Engineer: The target is a formyl transferase domain protein from Flavobacteriales, and the site spans strands and neighbouring helices and loops.

Target sequence: MTIHLIAHSFDYIGKRTRYIPRLGWLGYHPSLLPRHRGRSAIEWAIKMHDAITGGTVFWLNAGIDRGDIAYQDWCFIPPEYYLNPKERATDLWRDELLPMGLKLFETAFKDILNGVIKRTPQDKRFSTFEPDTNVKDIYKPDLLMLEQFAGEST

Starting nanobody: QVQLQESGGGLVQAGGSLRLSCTVSGRTDNIDGMGWFRQAAGKGREFVAAMKLSDGRTYHTDSVKGRFTISKDSAKNTMYLQMNSLKPEDTAVYYCAHFDRGRDTPVLVFYINWGQGTQVTVSS

Structure prediction before any mutation:
């Protein structure tokens, strides 16, 4: 059974994201989903002065970037990028987020072959969708986000 | 399973410098990042600087960029925060922290382990 891939802002990645017909389709979105769903996610993370961003490999469904998460990784946004979001989004993609995506797909395919790939629903409380710059309850990943995940490894 | 030992705090005049140290021991194979937070009296904890360990990239919050520098000595398992041009507003308890990625989730969830904190007081 095959779920068709709906093209995203990363058409070249879309061709690389097509994949396991019996399990579904994987996509890569260059944000920490559920934050910054939709187009220009890299530019929006820079425009909003996010301290971190990242990439998400997720299972495609009918929603825009709403499918279950298979993997995420993260990187810093250099503060000097804030001055030129559009131009620096290309730099961040080339230098961080594209290589990250390739690595995350390698991990995903390995886990598929080993039968251990995961599906984790997105937490809708943190969902954002640009280009709506007036969305209330915008989750802004700042450095206090790391504190929110504080726990004891016991 | 990871222990953090902080040092280097103290009293310093405005414009002065301090270097904080954080030595990490124990099981370190799951550590994804390390960083410094601070908490001024009566305020919430604030992220100051951090490093992603897999690639050595760093972040400094805007209020300390250019004045504070995070660095790491891998041979000694020690992270540093060099604090220059200190201001009274930098007065706080400074905490070293490390961020372990959660084991059973593909979603980015850090388990953050904290040091005991070290007081930095900047007098005018």
């Amino acid at each position: 059974m095959t779920i068709h891939l709906i093209a995203h802002s990363f058409d070249y990645i879309g061709k690389r994201t097509r994949y396991i017909p019996r399990l579904g389709w994987l996509g890569y979105h260059p944000s920490l989903l559920p934050r910054h769903r939709g187009r220009s996610a890299i530019e929006w993370a820079i425009k909003m002065h996010d301290a971190i961003t990242g990439g998400t490999v997720f299972w495609l469904n009918a929603g825009i970037d709403r499918g279950d998460i298979a993997y995420q990784d993260w990187c810093f946004i250099p503060p000097e990028y804030y001055l030129n979001p559009k131009e620096r989004a290309t730099d961040l993609w080339r230098d961080e987020l594209l290589p990250m995506g390739l690595k995350l797909f390698e991990t995903a395919f390995k886990d598929i072959l080993n039968g251990v790939i995961k599906r984790t629903p997105q937490d809708k409380r943190f969902s954002t969708f640009e280009p709506d710059t007036n969305v209330k309850d915008i989750y802004k990943p700042d450095l206090l986000m790391l504190e929110q995940f504080a726990g004891e490894s016991t | 399973q990871v222990q953090l030992q902080e040092s280097g705090g103290g009293l310093v005049q405005a414009g002065g410098s301090l270097r904080l140290s954080c030595t990490v021991s124990g099981r370190t194979d799951n550590i994804d990042g390390m960083g410094w937070f601070r908490q001024a009296a009566g305020k919430g904890r604030e992220f100051v600087a951090a490093m992603k360990l897999s690639d050595g990239r760093t972040y400094h919050t805007d209020s300390v960029k250019g004045r504070f520098t995070i660095s790491k000595d891998s041979a000694k398992n020690t992270m540093y925060l060099q604090m220059n041009s200190l201001k009274p507003e930098d007065t706080a308890v400074y905490y070293c922290a490390h961020f372990d990625r959660g084991r059973d989730t593909p979603v980015l969830v850090f388990y953050i382990n904290w040091g005991q904190g070290t007081q930095v007081t900047v007098s005018s």

How do they meet?

Analyst: The binder's CDR2 and CDR3 loops gather around a target strand carrying Gln72, Asp73, Trp74 and Phe76. Numbering is sequential along each chain, without an antibody scheme. All structures and binding effects here come from computation, not measurement. Each step is compared with the parent, the best design so far.

Engineer: Gain, loss or no change from K52W?

Analyst: A large predicted loss. In CDR2, Lys52 forms a salt bridge with target Asp73, packs against Trp74 and hydrogen-bonds to its backbone. Tryptophan is bulky and uncharged, and the variant cannot be placed reliably on the target.

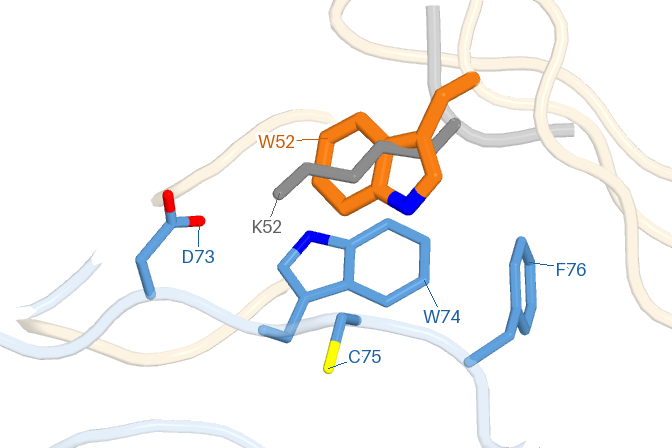
K52W overlaid on the parent's pose, with the old side chain gray, the new one orange, and target Asp73, Trp74 and Phe76 blue. Only one of the repeated predictions is pictured each time, with dashes for its possible hydrogen bonds; the text follows the consensus of the predictions, so the two can differ.

Engineer: True or false: relative to the parent, F99L/D100V would favor binding.

Analyst: True, as modelled, and this becomes the parent. In CDR3, Phe99 lies against target Leu146, whereas Leu99 meets target Ile52 and Trp74 in a shifted pose. Neither Asp100 nor Val100 holds a steady contact. This step alone cannot divide the credit between the replacements.

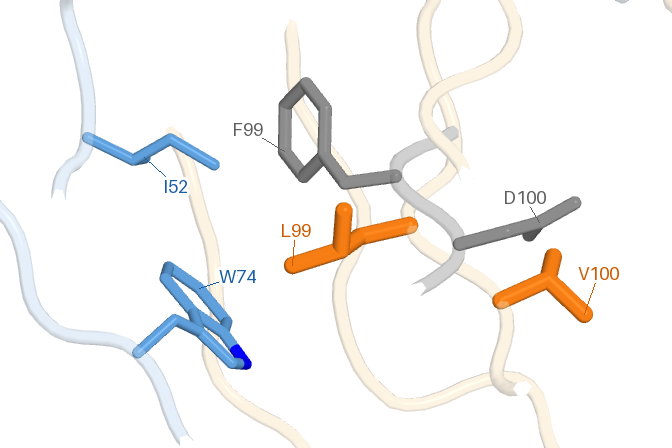
F99L/D100V near target Ile52 and Trp74, with the old binder overlaid on the new pose.

Engineer: Is P106S worth synthesizing for tighter binding?

Analyst: No, it is predicted to bind worse. CDR3's Pro106 rests on target Ala70 and Tyr71; serine instead hydrogen-bonds to target Thr120. That bond may not repay the loss of proline's packing and rigidity.

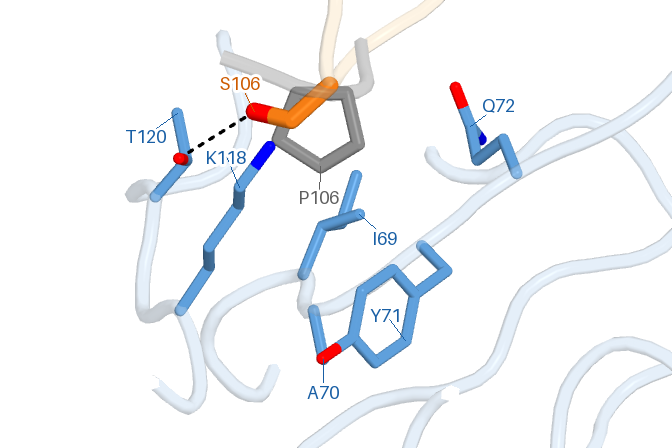
P106S beside target Ala70, Tyr71 and Thr120.

Engineer: How would you characterise the effect of L99F?

Analyst: Strongly unfavourable in the prediction. Restoring phenylalanine trades target Ile52 and Trp74 for Phe76, the pose shifts, and binder Arg101 loses its salt bridge to target Asp73. Since Val100 stays, leucine itself matters in this parent, perhaps because it fits better than a broad ring.

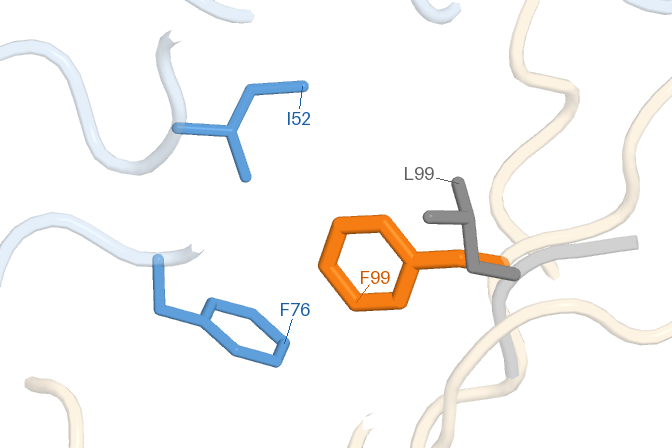
L99F near target Ile52 and Phe76, with the old binder overlaid on the new pose.

Engineer: Would R101I be a gain or a loss?

Analyst: A computed loss. Besides pairing with target Asp73, CDR3's Arg101 hydrogen-bonds to the target backbone at Gln72. Isoleucine's side chain can do neither and finds no lasting contact, which plausibly explains the decline.

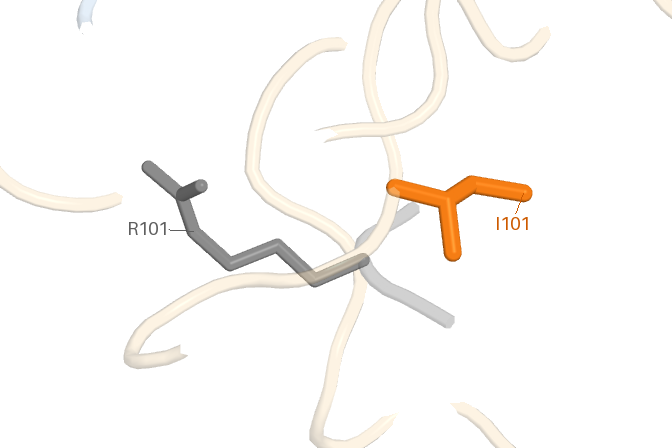
R101I, with the old binder overlaid on the new pose and no target residue near enough to draw.

Engineer: Does D32V bring a gain, a loss or no change?

Analyst: A large modelled loss. CDR1's Asp32 hydrogen-bonds to target Trp74 but sits near the like-charged Asp73. Valine removes that repulsion and packs against Trp74, yet gives up the bond. The pose also shifts and binder Arg101 loses its bond to target Gln72, so the costs seem to outweigh the relief.

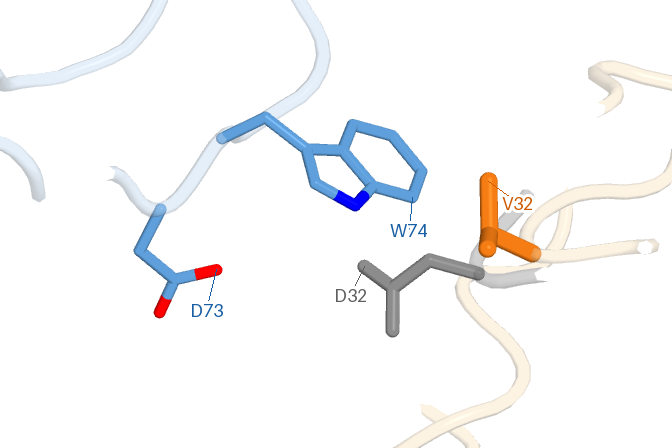
D32V beside target Asp73 and Trp74.

Engineer: True or false: V107P would favor binding.

Analyst: True by prediction, and it is carried forward. CDR3's Val107 touches target Ile69 and Thr120; proline meets target Pro34 and Phe126 as the pose shifts. Binder Arg103 gains a salt bridge to target Asp123, though near the positive Arg125, while binder Asp32 exchanges its hydrogen bond to target Trp74 for packing. Proline may set the loop in a shape that suits this patch.

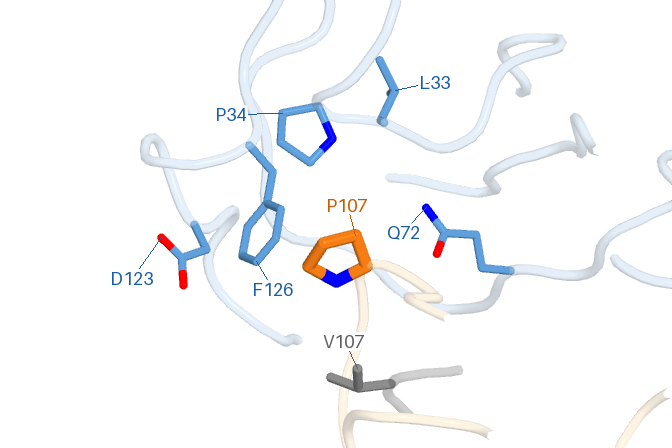
V107P near target Pro34, Asp123 and Phe126, with the old binder overlaid on the new pose.

Engineer: Is L99E worth making?

Analyst: No, it is expected to bind far worse. Leu99 packs against target Trp74, while glutamate has no stable partner, and binder Arg103 loses target Asp123 and Phe126. A charge probably suits this nonpolar spot poorly.

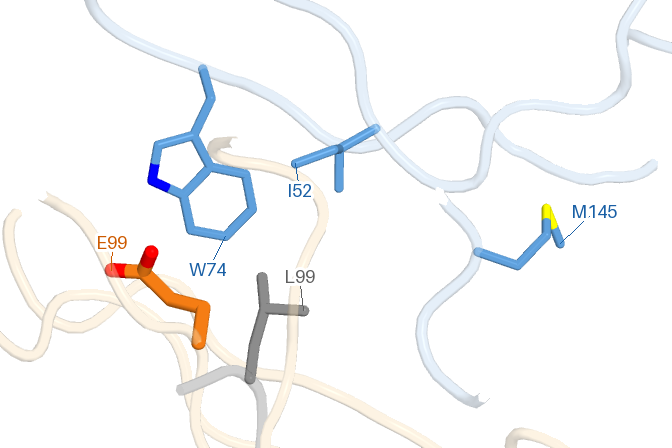
L99E near target Ile52, Trp74 and Met145.

Engineer: What is the effect of K52L?

Analyst: Very unfavourable: predicted binding suffers badly, and no dependable pose emerges. Leucine keeps some of lysine's hydrocarbon character but cannot supply its salt bridge to target Asp73 or its hydrogen bond to the Trp74 backbone.

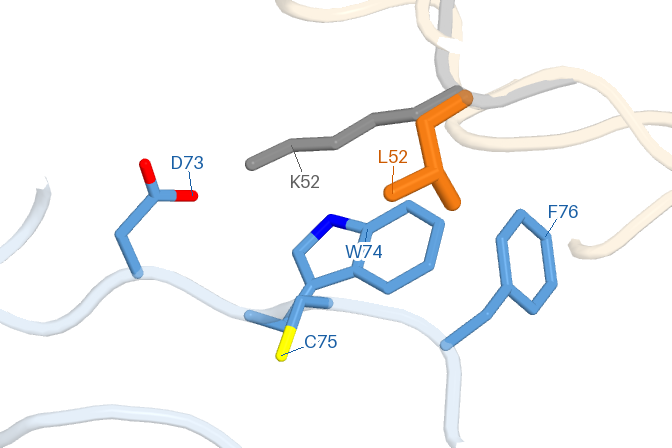
K52L overlaid on the parent's pose, beside target Asp73, Trp74 and Phe76.

Engineer: And would K52I be a gain or a loss?

Analyst: A large predicted loss. Isoleucine does pack against target Trp74 and Phe76, but both of lysine's polar links are gone. Together, the three replacements suggest that nonpolar contact cannot substitute for that charged amine.

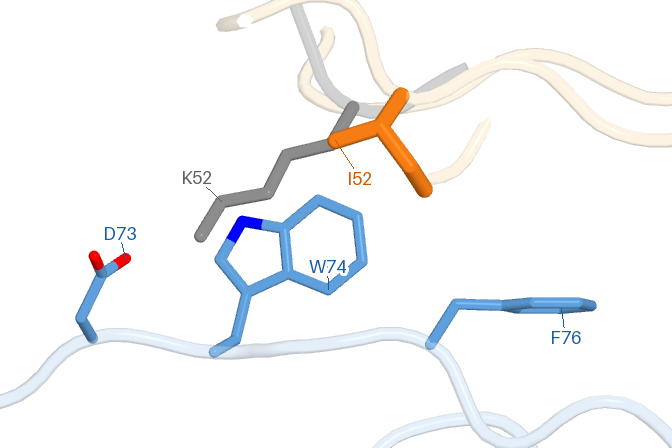
K52I beside target Asp73, Trp74 and Phe76.

Engineer: Gain, loss or no change from L108T/I112V?

Analyst: A large computed loss. CDR3's Leu108 lies against target Leu32, Gln72, Asp73 and Trp74, with a backbone hydrogen bond to Gln72. The smaller, more polar threonine meets target Leu33 and Pro34 instead. Binder Ile112 only grazes target Glu147, and valine keeps no steady contact. Losing the strand contacts is a plausible cause, but neither replacement is tested alone.

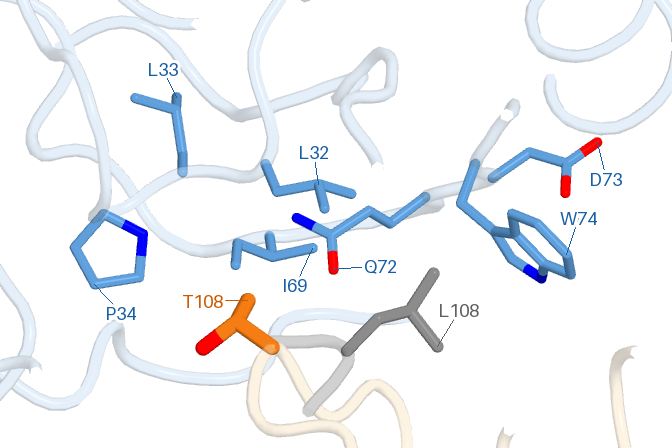
L108T among target Leu32, Leu33, Pro34, Gln72 and Trp74.

Engineer: True or false: L108I would favor binding.

Analyst: True in the prediction, making this the new parent. Isoleucine keeps the same four target neighbours and the backbone bond, while binder Tyr59 gains packing against target Glu96. Its different branching may fit more snugly, though the local contacts do not explain the gain.

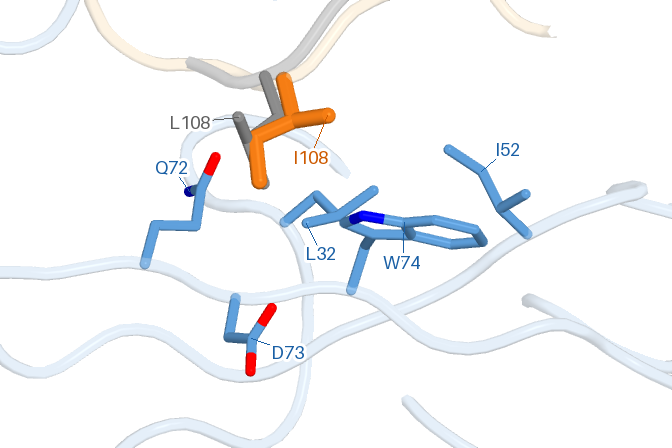
L108I among target Leu32, Gln72, Asp73 and Trp74.

Engineer: If I want tighter binding, should I synthesize Y111P?

Analyst: No, its modelled binding is far worse. CDR3's Tyr111 packs against target Ala150 and hydrogen-bonds to its backbone. Proline merely brushes target Glu147, and the binder adopts a different pose. Both the missing tyrosine contacts and proline's backbone constraint could contribute.

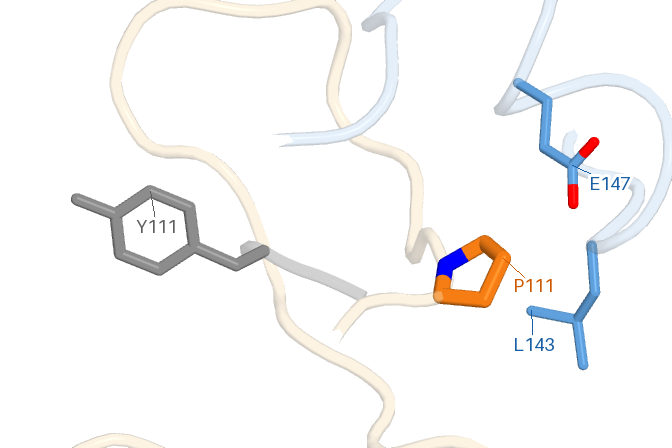
Y111P near target Leu143 and Glu147, with the old binder overlaid on the new pose.

Engineer: Characterise the effect of P107R.

Analyst: Unfavourable: predicted binding falls sharply. Arginine forms a salt bridge with target Asp123, but approaches the positive Arg125 and gives up proline's contacts with target Pro34 and Phe126. Compact packing apparently serves this position better than a long side chain amid mixed charges.

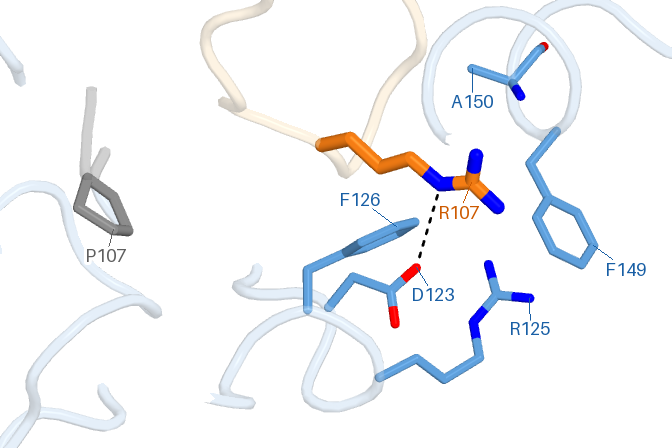
P107R near target Asp123, Arg125 and Phe126, with the old binder overlaid on the new pose.

Engineer: Would M51S be a gain or a loss?

Analyst: A large computed loss. At this CDR2 position, methionine and serine both only skim target Phe76, so direct contact does not explain it. The pose shifts, and binder Arg57 and Leu99 lose packing against target Glu96 and Phe76, respectively. Methionine may support the loop from within.

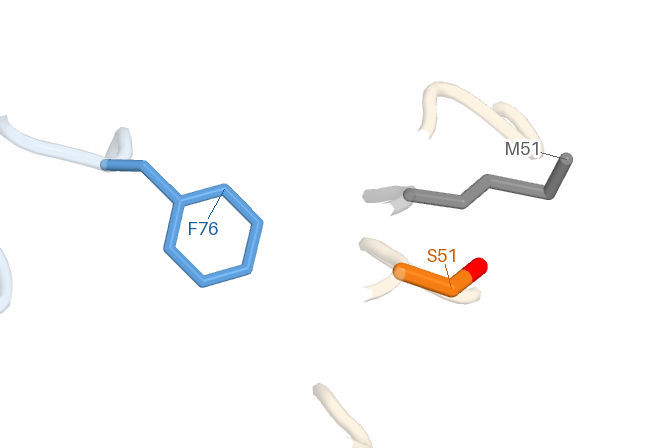
M51S beside target Phe76.

Engineer: Gain, loss or no change from L99I?

Analyst: A large predicted loss. Isoleucine keeps leucine's contacts with target Trp74 and Phe76 and adds target Ile52. However, the pose shifts: binder Arg57 and Tyr59 lose packing against target Glu96, and Tyr59 loses its hydrogen bond there. Branching nearer the backbone may disturb the wider fit.

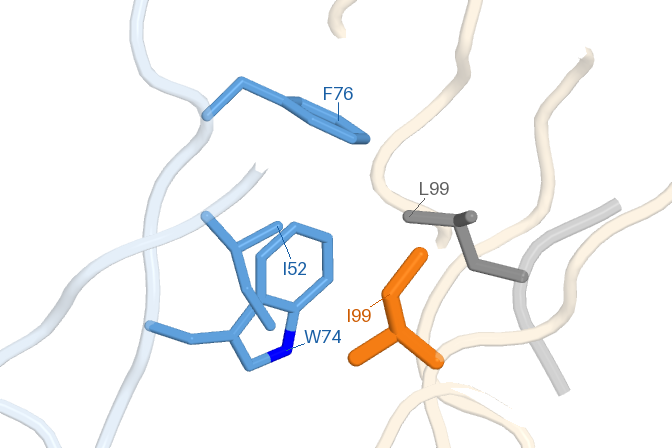
L99I among target Ile52, Trp74 and Phe76.

Engineer: Which design comes out best overall?

Analyst: The one carrying F99L/D100V/V107P/L108I. It is predicted to bind far better than the start, with a confidently modelled interface.

Final sequence: QVQLQESGGGLVQAGGSLRLSCTVSGRTDNIDGMGWFRQAAGKGREFVAAMKLSDGRTYHTDSVKGRFTISKDSAKNTMYLQMNSLKPEDTAVYYCAHLVRGRDTPPIVFYINWGQGTQVTVSS

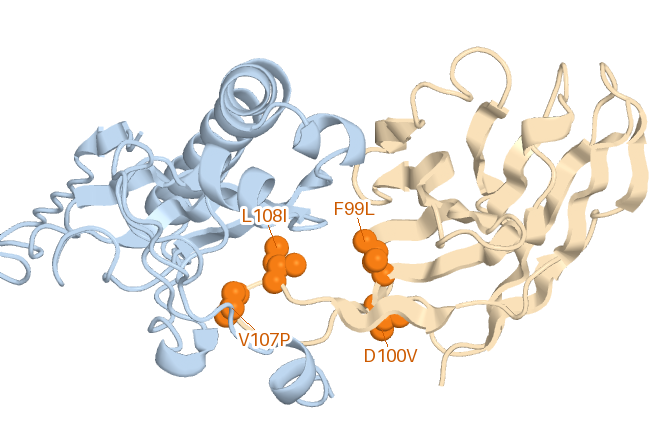
The final complex, with the target pale blue, the binder pale orange and side chains that differ from the start as orange spheres.

Engineer: So what does this target want from a binder?

Analyst: The predictions favor polar anchoring on the target strand, surrounded by closely fitted nonpolar side chains. Binder Lys52 supplies the charge for target Asp73 and a hydrogen bond to the Trp74 backbone. Binder Leu99 and Ile108 pack around that tryptophan, and shape counts: isoleucine is preferred to leucine at 108, but the reverse holds at 99.

Further out, they favor binder Pro107 against target Pro34 and Phe126, and binder Tyr111 against target Ala150, with binder Arg57 and Tyr59 meeting target Glu96. They also favor keeping the binder's Asp32, Met51, Arg101 and Pro106, though each is compared with just one alternative.

They disfavor nonpolar replacements at binder position 52, a negative charge or aromatic ring at 99, arginine at 107 and proline at 111. A new local contact is no guarantee of better predicted binding when the rest of the interface shifts around it.